# A nanobody against a bacterial tyrosine phosphatase

One arginine stood out at this site on Ptp, a low molecular weight protein-tyrosine-phosphatase from Propionibacteriaceae. Set in a helix, it offered the starting nanobody a charge to pair with, a surface to pack against and a backbone hydrogen bond. All structures here were generated by modelling, and every effect on binding was predicted from them rather than measured.

Target sequence: MQLTSGNARRAHLLFVCTGNICRSAFAEVCLASRLRSTSTAMVRSAGVMAVVGNAMEPQMAREAAMRGIDASAHRAQQLTGRLLKGADIVMVFGPEHAEWIAREYPEYLGRVVSLGQLAAVLRVQPRRALMNVNDLVRDVRQQRPEVADEDWIEDPFHKGKQAMARAADAIWNDVELMVNRIEWPS

Starting nanobody: QVQLQESGGGLVQAGGSLRLSCTASGRSIIDFDMGWFRQAPGKEREFVATVVAVLGWRDYADSVKGRFTISRDNAKNTVYLQMNSLKPEDTAVYYCAASRAGARRSASDYDYWGQGTQVTVSS

This is the structural model for those sequences.
């Protein structure tokens, strides 16, 4: 049994999309749910144009519930310099999210990868060779320095139930790789 | 603290191809935005292409778009400029440049420069 005071430095992961009610919100609850009992890593999300205070989009919340995750506590928040300063890695879902950070907070742009880019690197790693959580950005740039079109996850908002399900599946699969292929702090 | 050395310049016929290399030493380029600029005699240094560290985004001057391709190989600490369909107006000294932040088109945004390599395109 391990006892900690809670003052130890932790890996801080930040998912960023536009509204923080679909993609980044879902990624946060999926990863946080999987890590809650086994890691001290902090998982958060925000939007570049967040619907501040809103719950997760109802169909996306249904996708979470189908996977055993209660997303009812999620509240959208605006991406700020404070959130970026605290993040060790910033995972975006579309080019517009990285473009926004480049304009508003260029000093933190160096922490940005796409979620799909990271997942692609994790997918080809030998299963026993876990990637250190503190090296994720460096390793992505080494192995997949250029984002490919397939590394983006399309915005499902206002595009119907199947678009929402496709985004949820893509994010879930990417988060599964993160859970299983990253060496998390305990 | 990073030193840049260009290579691969030379004489080529119009319509031909040439590949420039820029090898960095002293430090890894993994976190650098890398660019190519060129300067013809009596003219100002002009932006050609950039590839940023973040996401590997690329940008090109209108005059070379579709003909030139910038790329990076972080394992070799090298950036390349593939130049196809060369024209006499592409004749210039080509400079490799590095910066720590975002894609940039202005020469003043780059902190480190190579010594340049001559490219001459004959008619």
């Amino acid at each position: 049994m391990q006892l900690t005071s809670g003052n130890a430095r932790r890996a801080h992961l930040l998912f960023v999309c536009t509204g923080n009610i679909c993609r980044s919100a879902f990624a946060e609850v999926c990863l946080a749910s999987r890590l809650r009992s086994t890691s001290t890593a902090m998982v958060r999300s925000a939007g570049v144009m967040a619907v501040v205070g809103n719950a997760m989009e109802p169909q996306m919340a249904r996708e979470a519930a189908m996977r055993g995750i209660d997303a009812s506590a999620h509240r959208a928040q605006q991406l700020t310099g404070r959130l970026l300063k605290g993040a060790d890695i910033v995972m975006v879902f579309g080019p517009e999210h990285a473009e926004w950070i480049a304009r508003e907070y260029p000093e933190y742009l160096g922490r940005v990868v796409s979620l799909g880019q990271l997942a692609a690197v994790l997918r080809v790693q030998p299963r026993r060779a876990l990637m250190n959580v503190n090296d994720l950005v460096r390793d992505v740039r080494q192995q997949r320095p250029e984002v490919a079109d397939e590394d983006w996850i399309e915005d499902p908002f206002h595009k119907g139930k199947q678009a929402m399900a496709r985004a949820a599946d893509a994010i879930w699969n990417d988060v599964e790789l993160m859970v299983n292929r990253i060496e998390w702090p305990s | 603290q990073v030193q840049l050395q260009e290579s691969g310049g030379g004489l080529v016929q119009a319509g031909g191809s040439l590949r420039l290399s820029c090898t960095a030493s002293g430090r890894s380029i993994i976190d650098f935005d890398m660019g190519w600029f060129r300067q013809a005699p009596g003219k100002e240094r002009e932006f050609v292409a950039t590839v940023v560290a973040v996401l590997g985004w690329r940008d090109y001057a209108d005059s070379v778009k579709g003909r030139f391709t910038i790329s990076r190989d972080n394992a070799k600490n090298t950036v390349y400029l593939q130049m196809n369909s060369l024209k006499p107006e592409d004749t210039a000294v080509y400079y490799c440049a590095a910066s720590r932040a975002g894609a940039r088109r202005s020469a003043s945004d780059y902190d480190y420069w190579g010594q340049g390599t001559q490219v001459t395109v004959s008619s």

With each chain numbered sequentially, rather than by an antibody scheme, that arginine was target Arg141. It met binder Ile30 and Asp31 from CDR1 and Asn74 from the framework. Alongside, the binder's CDR2 laid Val54 through Arg58 across helix, strand and loop residues of the target. Each variant was built on the current lead, initially this design, and compared with it.

## The Arg141 helix and the surface under CDR2

Scoring I30E with R58K suggested much poorer binding to the target. Binder Ile30 had rested against target Arg138, Arg141 and Gln142, while binder Arg58 formed a salt bridge with target Glu146. Glutamate near arginines looks reasonable, and lysine keeps its positive charge, but the variant could not be docked reliably. Ile30 may have relied on the nonpolar stems of those target side chains, though either substitution could have caused the loss.

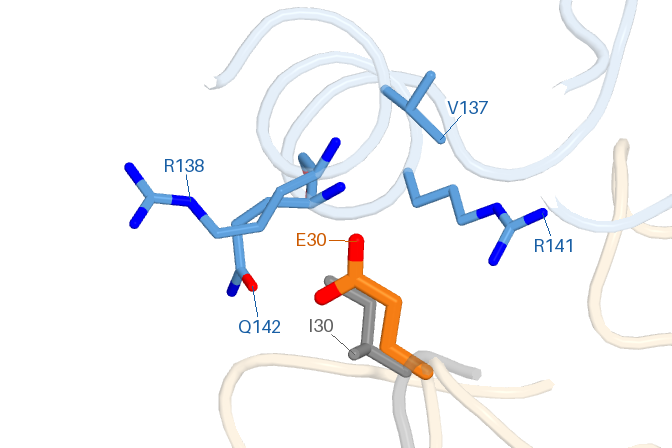
I30E laid onto the lead's pose near target Arg138, Arg141 and Gln142, with the old side chain gray, the new one orange and target residues blue. Throughout, dashed lines are the polar contacts of just the one model drawn; the description keeps to bonds found in a majority of the models.

D31W with W57Y amounted to a probable impairment, and a large one. The first removed the binder's salt bridge to target Arg141. The second shrank the ring that had covered target Pro95, Ala98 and Glu99. No dependable pose emerged, and the cost of the lost charge could not be separated from that of the smaller ring.

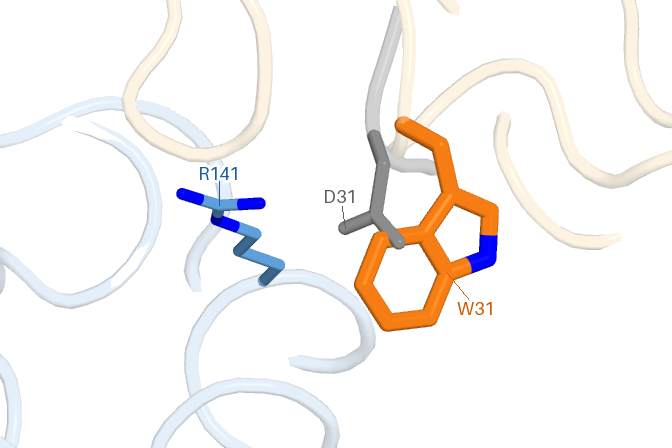
D31W laid onto the lead's pose beside target Arg141.

The binder bearing A53M and V54I badly underperformed the current lead in predicted binding. Binder Ala53 had only grazed target Arg141 and Pro145, whereas Val54 sat against target Leu109 and Val112. Both substitutions added nonpolar bulk, so crowding was plausible, but the modelled placement was too uncertain to show it.

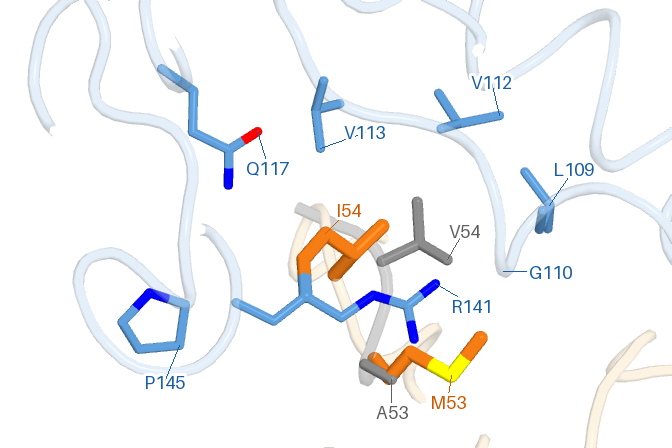
A53M and V54I with target Leu109, Val112, Arg141 and Pro145.

The I30W variant was assessed next, and its computed binding was far weaker than the current lead's. Isoleucine's packing along target Arg138, Arg141 and Gln142 gave way to no well-defined arrangement. Tryptophan often stacks on arginine, but this single substitution suggested that a compact aliphatic group fitted the helix better.

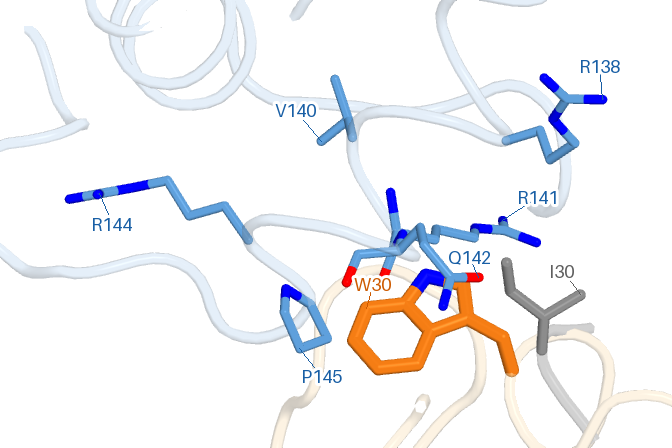
I30W laid onto the lead's pose near target Arg138, Arg141 and Gln142.

In the variant with V54I and R58I, the modelled interaction was greatly weakened. It enlarged the valine facing target Leu109 and Val112 and removed the charge paired with target Glu146, leaving no trustworthy pose. V54I had now appeared in two poor variants, but always with a partner, so its own effect stayed unresolved.

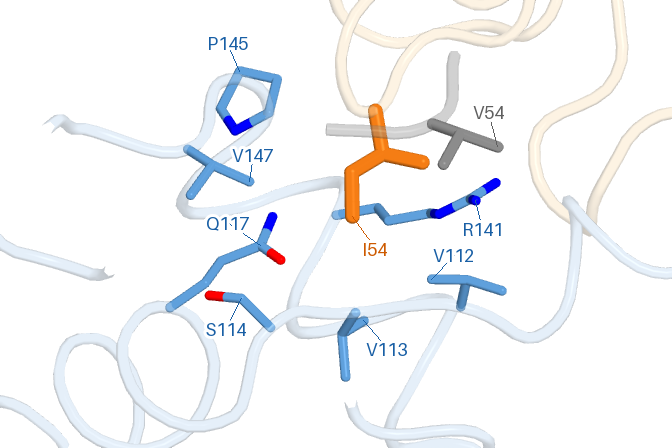
V54I with target Val112, Val113, Gln117 and Pro145.

Given D31W and G56Q, the variant was expected to fall far short of the current lead. The salt bridge to target Arg141 was again removed, together with the binder glycine whose backbone had hydrogen-bonded to that of target Pro145. Glutamine can make such a bond in principle, but may not adopt the same backbone angles. The model was too ambiguous to test that idea.

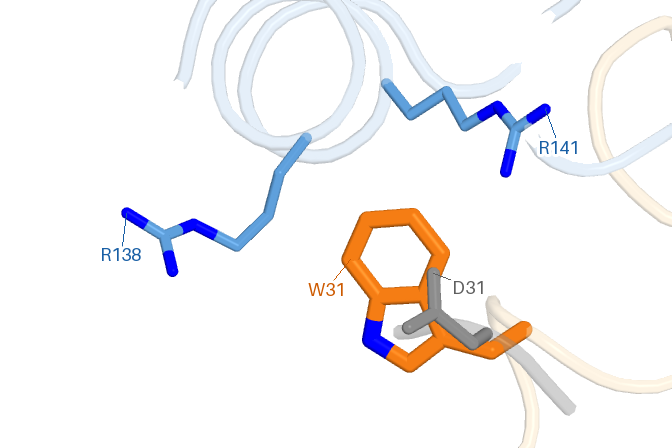
D31W with target Arg138 and Arg141.

## CDR3 and the first half of CDR2

Scoring G102Y suggested better binding to the target. Binder Gly102, in CDR3, had made no consistent contact, whereas the tyrosine lay against target Ala102, Pro106 and Leu109. These helical residues form a nonpolar patch well suited to an aromatic ring. Since target Leu109 also met binder Val54, the ring probably extended an existing buried surface. This variant became the current lead.

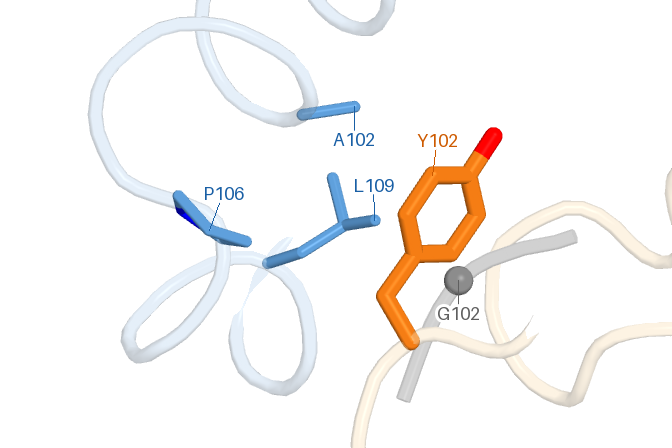
G102Y with target Ala102, Pro106 and Leu109.

V54S was a probable impairment of large size. The binder's valine had packed against target Leu109 and Val112, and with serine the nanobody found no convincing position. A small hydroxyl-bearing side chain presumably covered those hydrophobic residues poorly and was costly to take out of water.

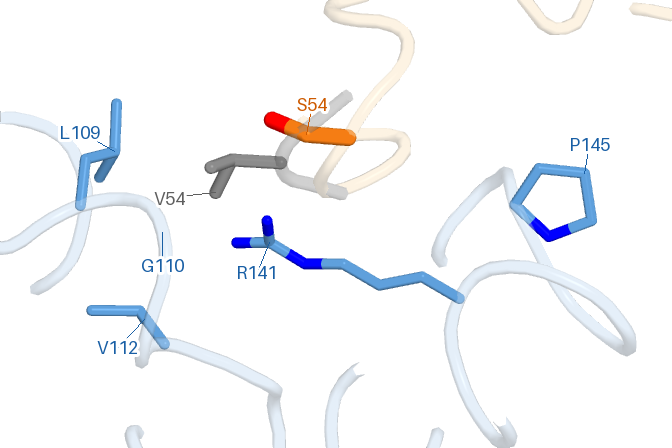
V54S with target Leu109, Gly110 and Val112.

The binder bearing V52L and A101S outperformed the current lead in the prediction. Neither position, in CDR2 and CDR3 respectively, touched the target consistently before or after. Elsewhere, binder Trp57 picked up packing against target Pro95, a contact also seen in the starting design. The loops may have settled differently, but the contacts did not establish a cause or single out either substitution. Both were carried forward with G102Y.

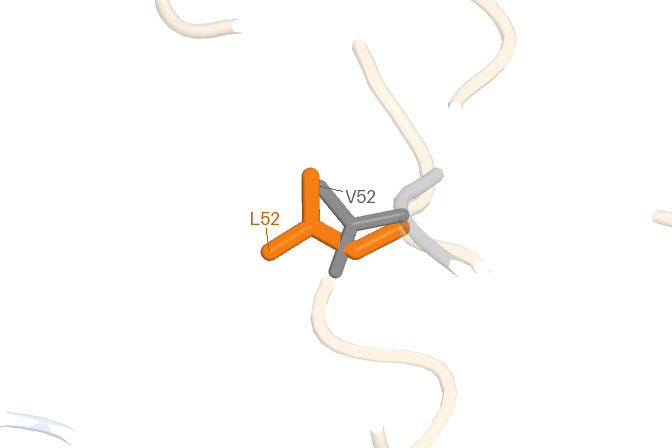
V52L, with no target residue close enough to be drawn.

## The Pro145 loop and the adjoining helix

For the variant with G56N and R58N, computed binding was far weaker than that of the current lead. Binder Gly56 and Arg58 had held neighbouring target residues, Pro145 by a backbone hydrogen bond and Glu146 by a salt bridge. Asparagine tolerates some glycine-like conformations but has neither arginine's reach nor its charge. With no reliable pose, either change remained a possible cause.

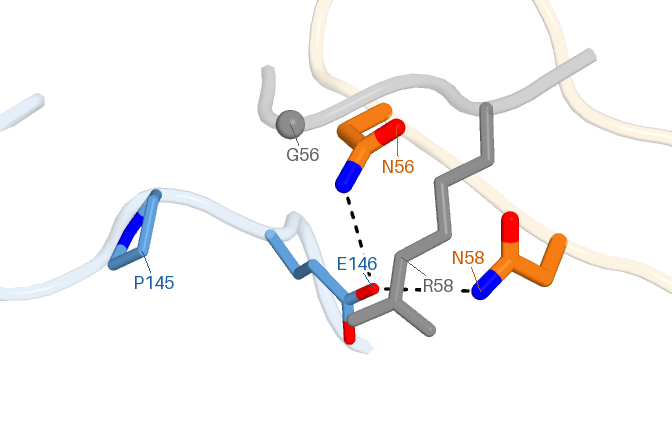
G56N and R58N with target Pro145 and Glu146.

In the variant with I30S and S99N, the predicted interaction was sharply weakened and the docking became uncertain. In the current lead, binder Ile30 leaned on target Arg141 and Gln142, while Ser99 in CDR3 had no lasting contact. Lost isoleucine packing was the simpler explanation, although an effect on CDR3 shape could not be excluded.

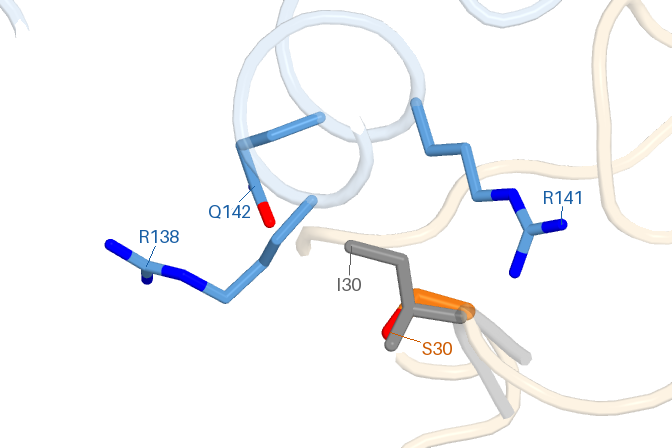
I30S laid onto the lead's pose near target Arg138, Arg141 and Gln142.

Given L55I, the variant was expected to bind far less well than the current lead. Binder Leu55 had nestled among target Val113, Val147 and Trp152, with its backbone hydrogen-bonded to that of Val147. The isoleucine version had no secure placement. Because the two residues share size and hydrophobicity, shape was the likely issue: branching next to the backbone could disturb both the packing and the hydrogen bond.

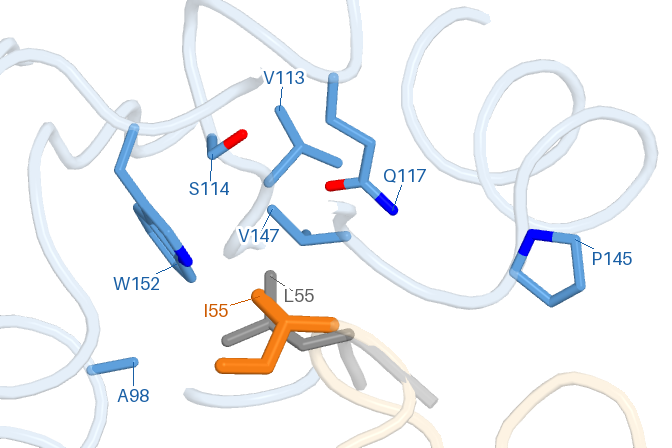
L55I with target Val113, Val147 and Trp152.

Scoring I30S alone suggested much poorer binding. The binder lost the side chain that had covered target Arg141 and Gln142, and no clear pose remained. This substitution was therefore sufficient for a large predicted loss without S99N, probably because serine offered too little nonpolar surface.

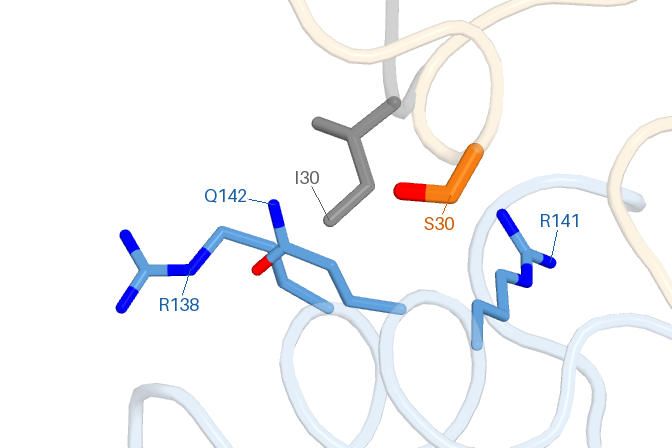
I30S with target Arg138, Arg141 and Gln142.

## The helical patches flanking CDR2

Y102S registered as a probable impairment. The binder's serine made a hydrogen bond to the backbone of target Pro106, but gave up the ring's packing on target Ala102, Pro106 and Leu109. The nanobody still docked, and the decline was milder than the earlier losses. Covering this patch appeared to be worth more than the polar contact.

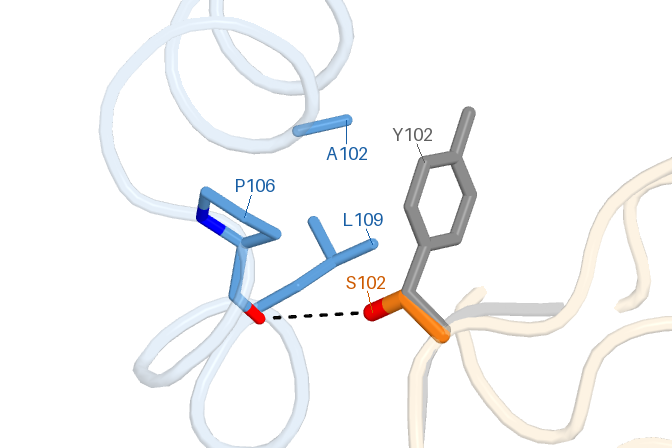
Y102S with target Ala102, Pro106 and Leu109.

The binder bearing I30S and G56V was predicted to underperform the current lead by a wide margin, and could not be placed with confidence. Serine again removed the packing on target Arg141 and Gln142, while valine may have strained the backbone bonded to target Pro145. Since I30S was already damaging alone, this said little about position 56.

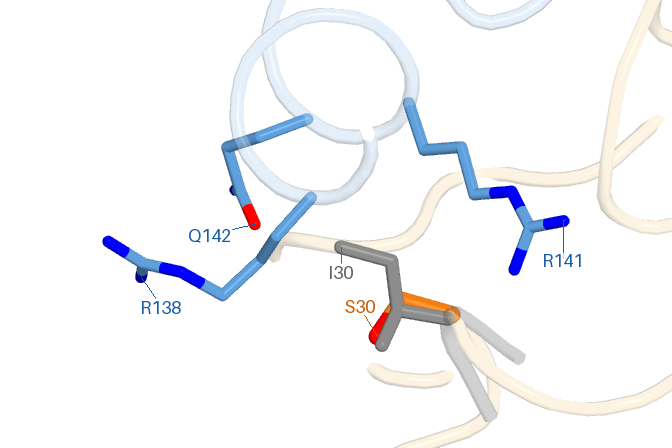
I30S laid onto the lead's pose beside target Arg138, Arg141 and Gln142.

When I30L and G56L were assessed together, modelled binding was far weaker than the current lead's. Leucine preserved the hydrophobic character facing target Arg141 and Gln142 but changed its shape, and the second leucine added bulk where glycine had met target Pro145. No credible pose was available to distinguish the two effects.

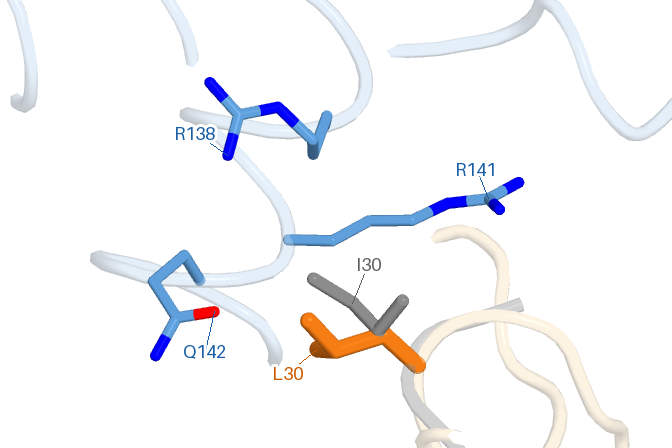
I30L laid onto the lead's pose near target Arg138, Arg141 and Gln142.

## The interface as a whole

The best design carried V52L, A101S and G102Y. Its predicted binding was far better than that of the starting nanobody, with moderate confidence in the modelled interface.

Final nanobody: QVQLQESGGGLVQAGGSLRLSCTASGRSIIDFDMGWFRQAPGKEREFVATVLAVLGWRDYADSVKGRFTISRDNAKNTVYLQMNSLKPEDTAVYYCAASRSYARRSASDYDYWGQGTQVTVSS

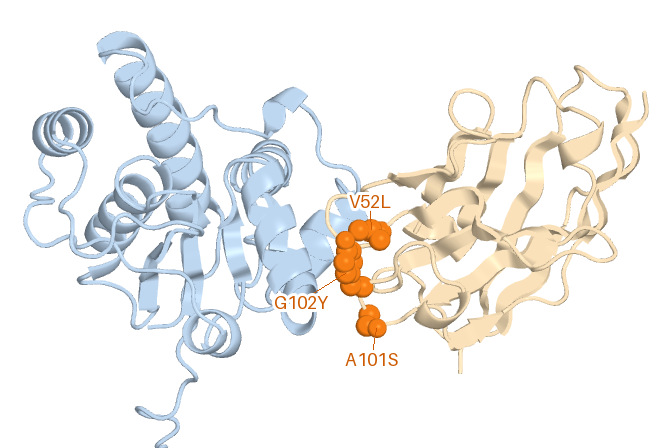
The whole final complex, with the target pale blue, the binder pale orange and the side chains changed by V52L, A101S and G102Y as orange spheres.

The predictions favored closely fitted aliphatic side chains at the heart of the interface: binder Ile30 against target Arg141 and Gln142, Val54 against target Leu109 and Val112, and Leu55 among target Val113, Val147 and Trp152. They also favored tyrosine over glycine or serine at binder position 102, covering the nonpolar patch around target Pro106. Binder Leu52 and Ser101 helped as a pair, apparently indirectly.

Every lead also kept binder Asp31 and Arg58 for salt bridges to target Arg141 and Glu146, Gly56 and Asn74 for hydrogen bonds to the target backbone, and Trp57 as a broad ring over the target's Pro95 helix. None of these was changed alone, so their individual importance was less certain. The clearest things to avoid, by these predictions, were serine at binder positions 30, 54 or 102, tryptophan's bulk at 30, and even a shift in branching at 55.